Scientist: Our binder covers a mostly helical surface of a DUF4180 domain-containing protein from the Sinorhizobium/Ensifer group.

The target sequence is: MEQLIEIANTRILQCADEGTPLRAAGDANDFLGDAWAHTADMLAIPVARLGPDFLDLSTRVAGEVFQKFVNYRMKCAIVGDISVALEGSKALRDFVRETNKGNALWFVRDFDELRIKLAGAA

The starting design, a 65-residue minibinder, is: NFLERFLKEFGKKVSDLIEFFKRVEKAYIDSLKRGNNSEEVREDVQQILKKRLKKFKKDIKKLLQ

In silico complex, binder last:
């Protein structure tokens, strides 16, 4: 069940573990619609909602999905443990490190880490 | 009574839908102002609007049960 949460004056839609997987940029539209229905500024998308190719950067799925969120100024956090994928891909490690330096698209392990990121960004 | 509760809940669903449309309109206009591809934005908005209206119809059917 999805929930709307507020952390550091940011309205965050915590997406459910079950639902449309993010397999392509078109799937991002479901998340955008849900965010706007809840008046959310940020999507917190659990790792369980990611399609099988999302973390494989050579497929360009993540890049296209994130570009769509940027196009609509929807901030996004991927929430969950991706350590296995990180171990298998230097490109992913580099990407996560760089995007986490910004203020729009983050990879965090849990909501505690998300709270810390939001408090630092405010 | 049922009628009073129905009219109140129906009114809330309509209000929520109106607020949703306002947010979609703002997102549409802002995206075009930033220079995003107009055909792609139109297709995105159409997909999002269609899905939201389908949900609204379903919600109203539940209120009538």
């Amino acid at each position: 069940m999805e929930q709307l949460i507020e952390i550091a004056n940011t309205r965050i839609l915590q997406c459910a573990d079950e639902g449309t997987p993010l397999r392509a940029a078109g799937d991002a539209n479901d998340f955008l619609g849900d965010a706007w229905a809840h008046t959310a500024d940020m999507l917190a998308i659990p790792v369980a909602r990611l399609g099988p190719d999302f973390l494989d950067l050579s497929t360009r799925v993540a890049g296209e999905v994130f570009q769509k969120f940027v196009n609509y100024r929807m901030k996004c956090a991927i929430v969950g443990d991706i350590s296995v994928a990180l171990e298998g891909s230097k490109a992913l490690r580099d990407f996560v490190r760089e995007t986490n330096k910004g203020n729009a698209l983050w990879f965090v392990r849990d909501f505690d880490e998300l709270r810390i990121k939001l408090a630092g960004a405010a | 009574n049922f009628l009073e509760r129905f009219l109140k809940e129906f009114g809330k669903k309509v209000s929520d839908l109106i607020e949703f449309f306002k947010r979609v309109e703002k997102a549409y206009i802002d995206s075009l102002k930033r220079g995003n591809n107009s055909e792609e934005v139109r297709e995105d908005v159409q997909q999002i609007l269609k899905k939201r209206l389908k949900k609204f119809k379903k919600d109203i059917k539940k209120l009538l049960q």

Colleague: All structures and outcomes here are predicted, with no binding measurements behind them. The binder lays two helices around the target's W36, reaching N29 and D30 on one side and N71, Y72 and R73 on another.

Scientist: Were the binder to carry N36->L + R52->Q, how would it fare?

Colleague: Likely better, so both substitutions are kept. In the loop, L36 still touches the target's N71 but loses the hydrogen bond to its backbone. In the second helix, R52 only grazed the target's A37, whereas the shorter Q52 rests on G33 and hydrogen-bonds to D34. The binder's R23 also switches to salt-bridging the target's D41, and the binder's D30 pairs with the target's R73. Neither substitution can take sole credit.

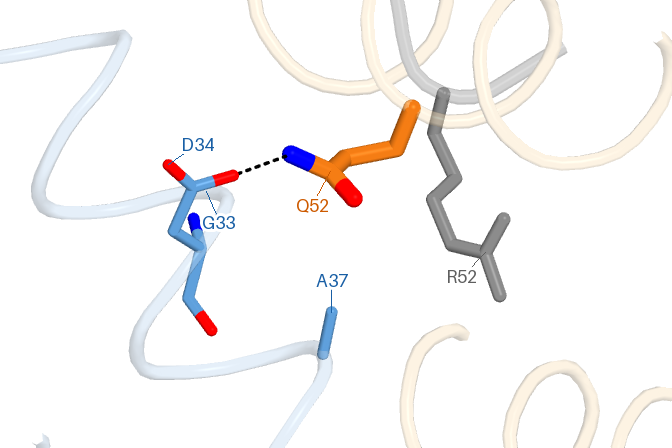
R52->Q beside the target's G33, D34 and A37, with the old side chain gray, the new one orange and target residues blue. These views use one predicted model apiece and draw its polar contacts as dashes; only those that persist from model to model count as bonds in the text.

Scientist: Would R23->E + D30->Q + Q52->I be a step backward from the best design so far?

Colleague: Yes, predicted binding worsens sharply. E23 loses arginine's bonds to the target's A40 backbone and D41, putting a negative charge near that aspartate. Q30 gives up the salt bridge to the target's R73, and I52 cannot hydrogen-bond to its D34. Any of these could contribute.

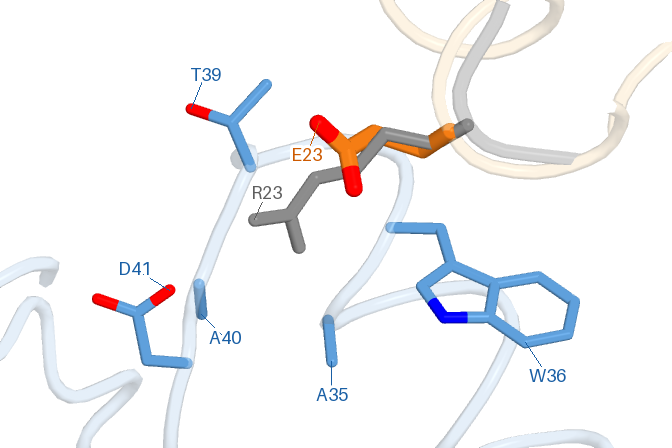
R23->E with the target's W36, T39, A40 and D41.

Scientist: Rate L36->F + V41->T as a modification.

Colleague: Harmful, most likely. F36 meets the target's N71 as leucine did, and T41, like valine, just brushes its Y72. The binder's R23 loses its bonds to the target's A40 and D41, but the local contacts offer no explanation.

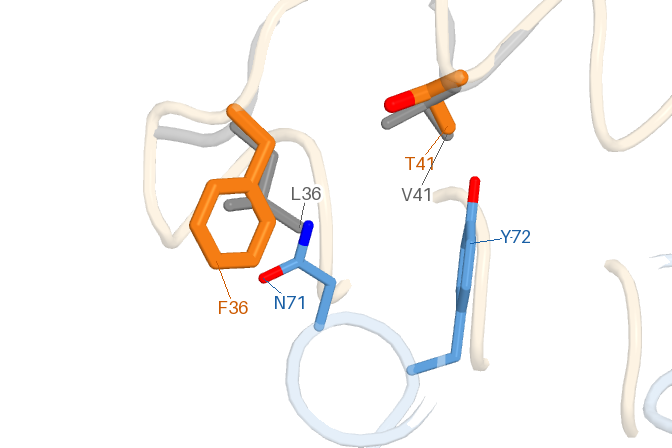
L36->F + V41->T near the target's N71 and Y72.

Scientist: How would the binder fare with R23->M + L36->V + I48->T?

Colleague: Likely far worse. M23 stays against the target's W36 and T39 without arginine's polar bonds, and V36 still touches its N71. In the second helix, T48 keeps the target's W36 but loses N29. A smaller, polar side chain may suit that spot beside a tryptophan poorly.

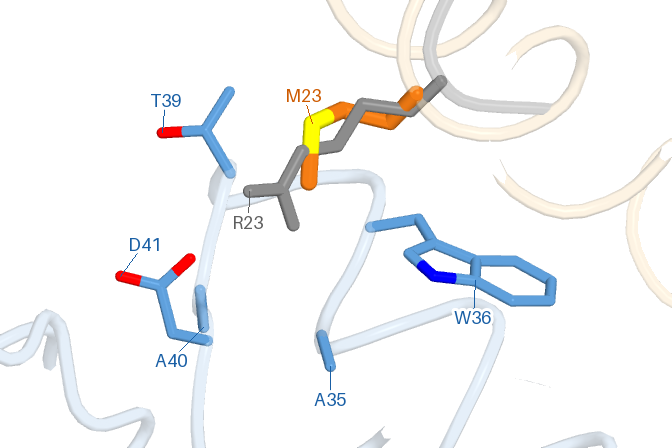
R23->M with the target's W36, T39, A40 and D41.

Scientist: Would E19->F + R34->E set us back?

Colleague: Yes, binding is expected to worsen. F19 settles on the target's T39, which glutamate hardly reached. E34 replaces a like-charge encounter with the target's R73 by a salt bridge, which sounds attractive. However, arginine lay along R73 and hydrogen-bonded to the backbone of N71, and those lost contacts may matter more.

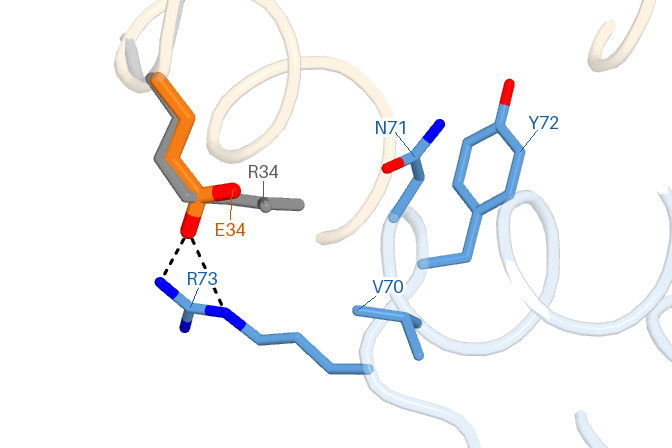
R34->E with the target's N71, Y72 and R73.

Scientist: How do you rate R34->E + I48->V?

Colleague: Very harmful, most likely. E34 makes the same trade. V48 retains the target's N29 and W36 and adds G33, while the binder's Q52 slips off G33 and its R23 changes partners. The drop exceeds the previous round's, suggesting that isoleucine's extra carbon matters, though valine isn't tested alone.

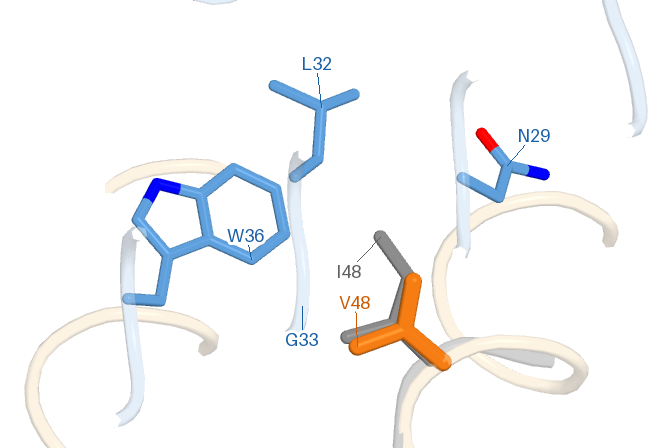
I48->V among the target's N29, L32, G33 and W36.

Scientist: Were the binder to carry D30->S + K55->F, how would it compare?

Colleague: Likely much worse. The binder's D30 paired with the target's R73, and its K55 with the target's D34. Neither uncharged replacement holds a steady contact, so the lost salt bridges are a plausible cause.

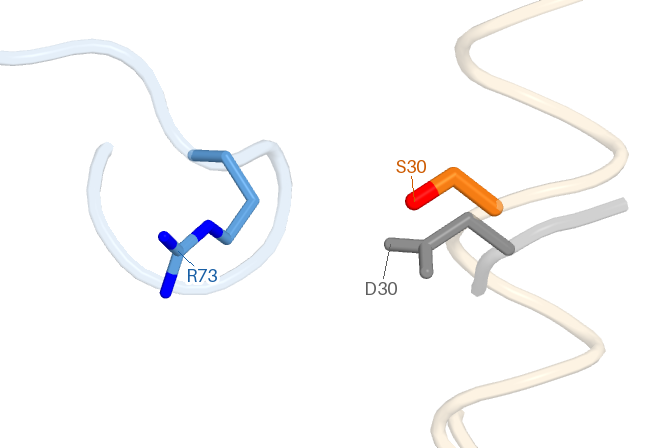
D30->S near the target's R73.

Scientist: Would E19->L + V24->I be a step backward?

Colleague: No, the prediction is more like standing still, so neither is kept. L19 gains contact with the target's T39 as the binder's R23 loses it, and I24 leans on the target's W36 just as valine did. The added hydrophobic bulk seems to buy little.

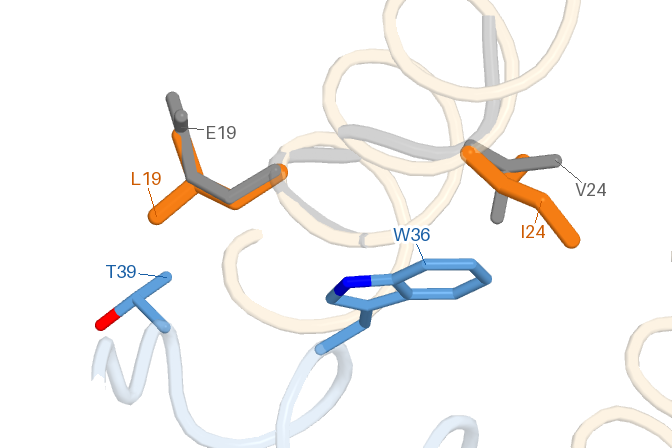
V24->I + E19->L by the target's W36 and T39.

Scientist: Rate D16->K + V45->I.

Colleague: Beneficial, most likely, and both carry forward. In the second helix, I45 reaches the target's W36, which valine did not steadily touch. D16 only skimmed the target's A37, and K16 has no lasting contact. Better burial of the tryptophan could help, as could more positive charge near an acidic surface.

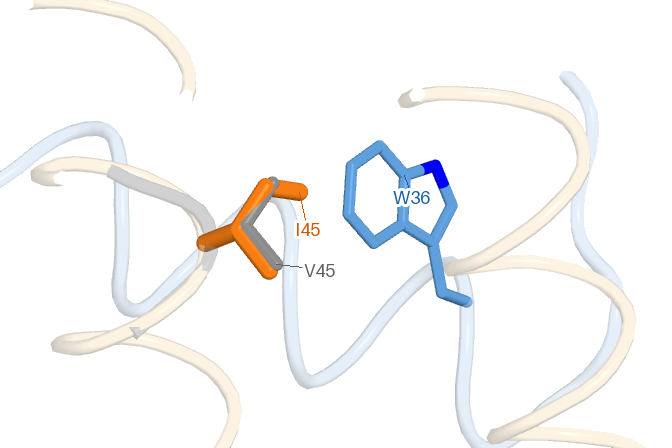
V45->I beside the target's W36.

Scientist: How would the binder do with R23->I + K26->A + L49->V?

Colleague: Likely better, making this the best design so far. I23 gives up arginine's hydrogen bond to the target's A40 backbone but covers both W36 and T39. Positions 26 and 49 have no steady contact before or after. Isoleucine's compact, branched shape may fit well, but methionine touched the same residues in a variant that fared badly, so the accompanying substitutions may matter.

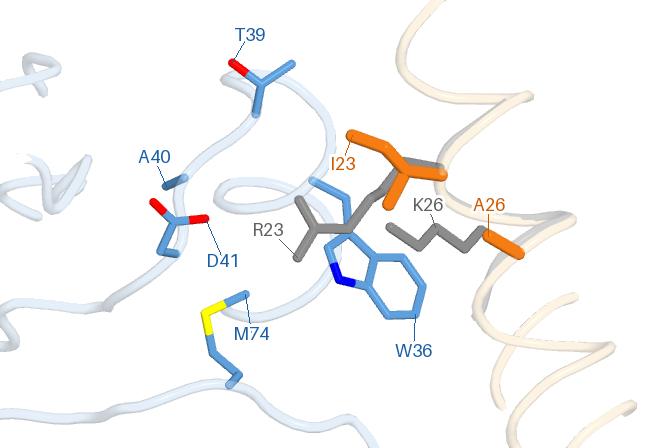
R23->I + K26->A with the target's W36, T39, A40, D41 and M74.

Scientist: Would G11->P + S15->A lose ground?

Colleague: No, predicted binding stays about level, and we keep the previous design. Both positions lie in the first helix, clear of the target. Proline can disturb a helix, but no cost is apparent here.

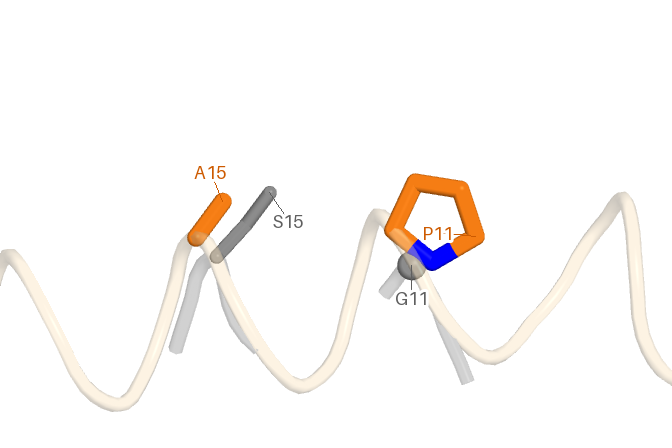
G11->P + S15->A, with no target residue close enough to be drawn.

Scientist: What is your rating of E19->L + Q47->D + K51->G?

Colleague: Neutral, most likely, so they are dropped. L19 again meets the target's T39. D47 keeps a hydrogen bond to the target's N29 but no longer rests on it or bonds to the G26 backbone. G51 loses the salt bridge to the target's D30, which the binder's K55 picks up, perhaps compensating.

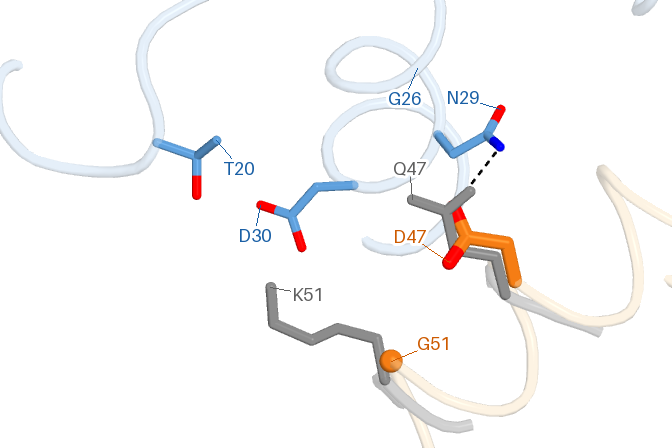
Q47->D + K51->G near the target's G26, N29 and D30.

Scientist: Were the binder to carry N37->D + E43->N, where would it stand?

Colleague: Likely on par, so the best design so far stays. Neither the loop position nor the second-helix position engages the target, before or after, and moving a negative charge between them seems immaterial.

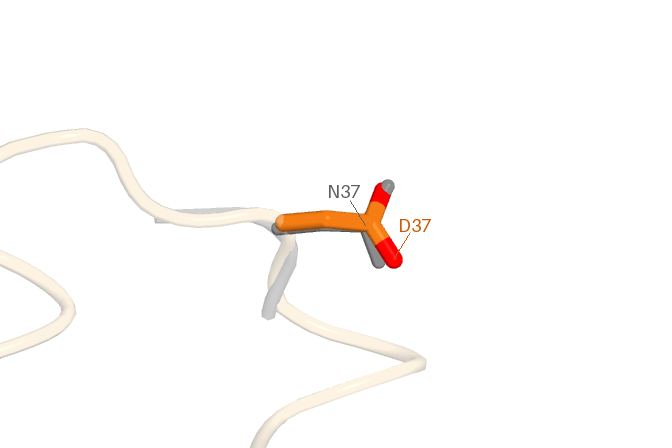
N37->D, with no target residue near enough to be shown.

Scientist: Would F20->L + D30->T be a step backward?

Colleague: Yes, computed binding worsens. L20 still touches the target's W36 and A37, though without an aromatic ring. T30 hardly reaches the target's R73, and the salt bridge is gone. Every variant that replaces the binder's D30 has lost ground, which implicates that bridge, although other substitutions always came along.

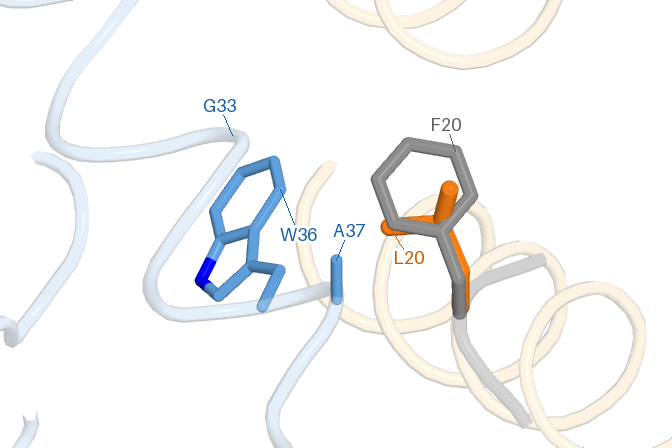
F20->L against the target's G33, W36 and A37.

Scientist: Rate F2->N + E43->N.

Colleague: Neutral, most likely, and not carried forward. Position 2, at the start of the first helix, is off the interface, as is position 43, so no target contact is gained or lost.

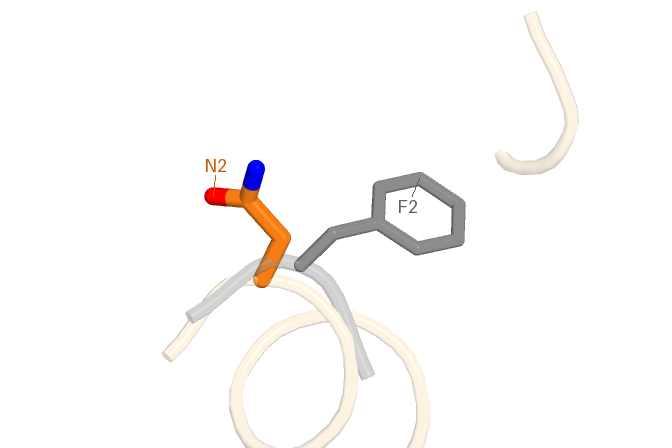
F2->N, with no target residue within drawing range.

Scientist: How would the binder fare with S31->A + K58->D?

Colleague: Likely about the same, so we leave them out. A31 skims the target's Y72 as serine did, suggesting the hydroxyl adds little. The charge reversal at 58 involves no steady target contact.

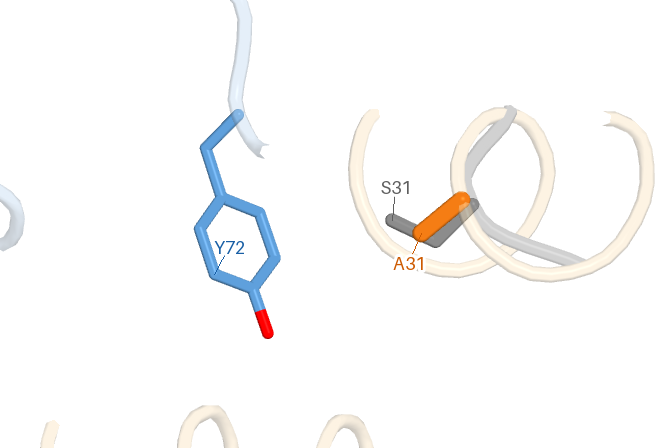
S31->A beside the target's Y72.

Scientist: Would E40->R + D44->M + Q52->E be a setback?

Colleague: Yes, a large one by prediction, and the binder's placement becomes too uncertain to describe new contacts. E40 only grazed the target's Y72, but D44 hydrogen-bonded to its N29 and Y72 and salt-bridged K68, which methionine cannot do. Q52 bonded to the target's G33 backbone and D34, where glutamate could be repelled. These are only candidate explanations.

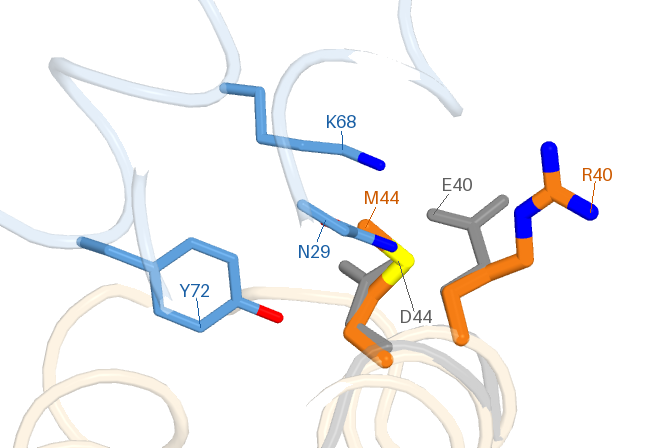
D44->M + E40->R, laid onto the earlier design's pose, with the target's N29, K68 and Y72.

Scientist: How would you rate Q47->D + L53->T?

Colleague: Neutral, most likely, so neither stays. D47 again keeps its hydrogen bond to the target's N29 while losing the G26 backbone, which the binder's K51 now bonds to instead. Position 53 stays off the interface.

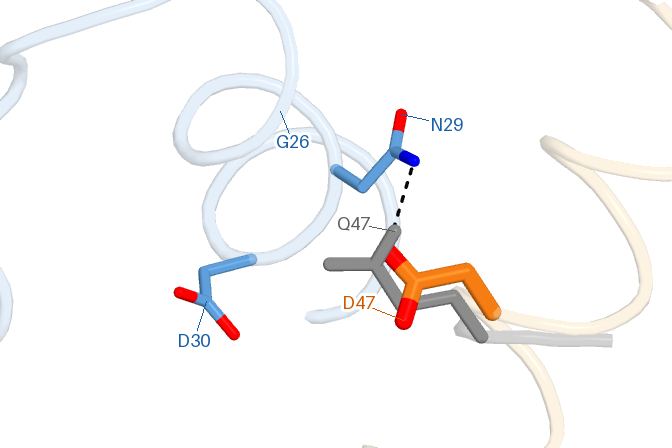
Q47->D with the target's G26, N29 and D30.

Scientist: Which design comes out best overall?

Colleague: The one carrying D16->K + R23->I + K26->A + N36->L + V45->I + L49->V + R52->Q. It is predicted to bind far better than the start, with a confidently modelled interface.

Its sequence is: NFLERFLKEFGKKVSKLIEFFKIVEAAYIDSLKRGLNSEEVREDIQQIVKKQLKKFKKDIKKLLQ

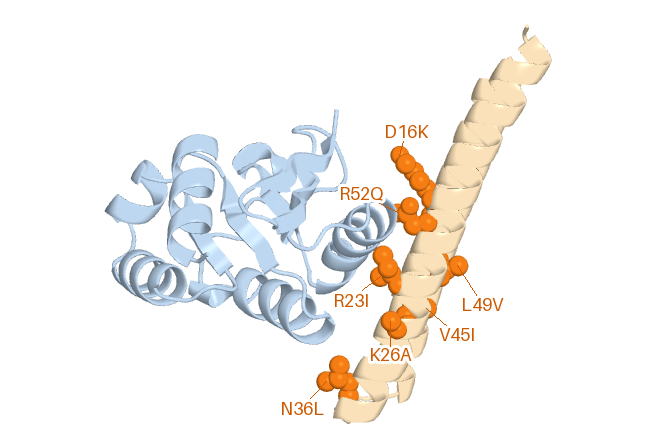
The whole final complex, with the target pale blue, the binder pale orange and side chains that differ from the start as orange spheres.

Scientist: So what does this target want from a binder?

Colleague: The predictions favor a hydrophobic cradle for the target's W36, built from the binder's F20, I23, V24, A27 and I48. I45 joins in only in some of the models. Around that, they favor matched polar partners: the binder's D44 for the target's N29, K68 and Y72, its D30 for the target's R73, and its Q52 and K55 for the target's D34. The target's N71 is met by the binder's R34, bonding to the backbone, and by L36. Binder positions 47 and 51 contribute contacts but appear more forgiving.

Because substitutions came in groups, the warnings are inferences. The predictions argue against shrinking the binder's I48, stripping the charge from its D30, D44 or K55, and placing acids at 23 or 52, near the target's aspartates. They also disfavor trading the binder's R34 for glutamate, however inviting the salt bridge looks.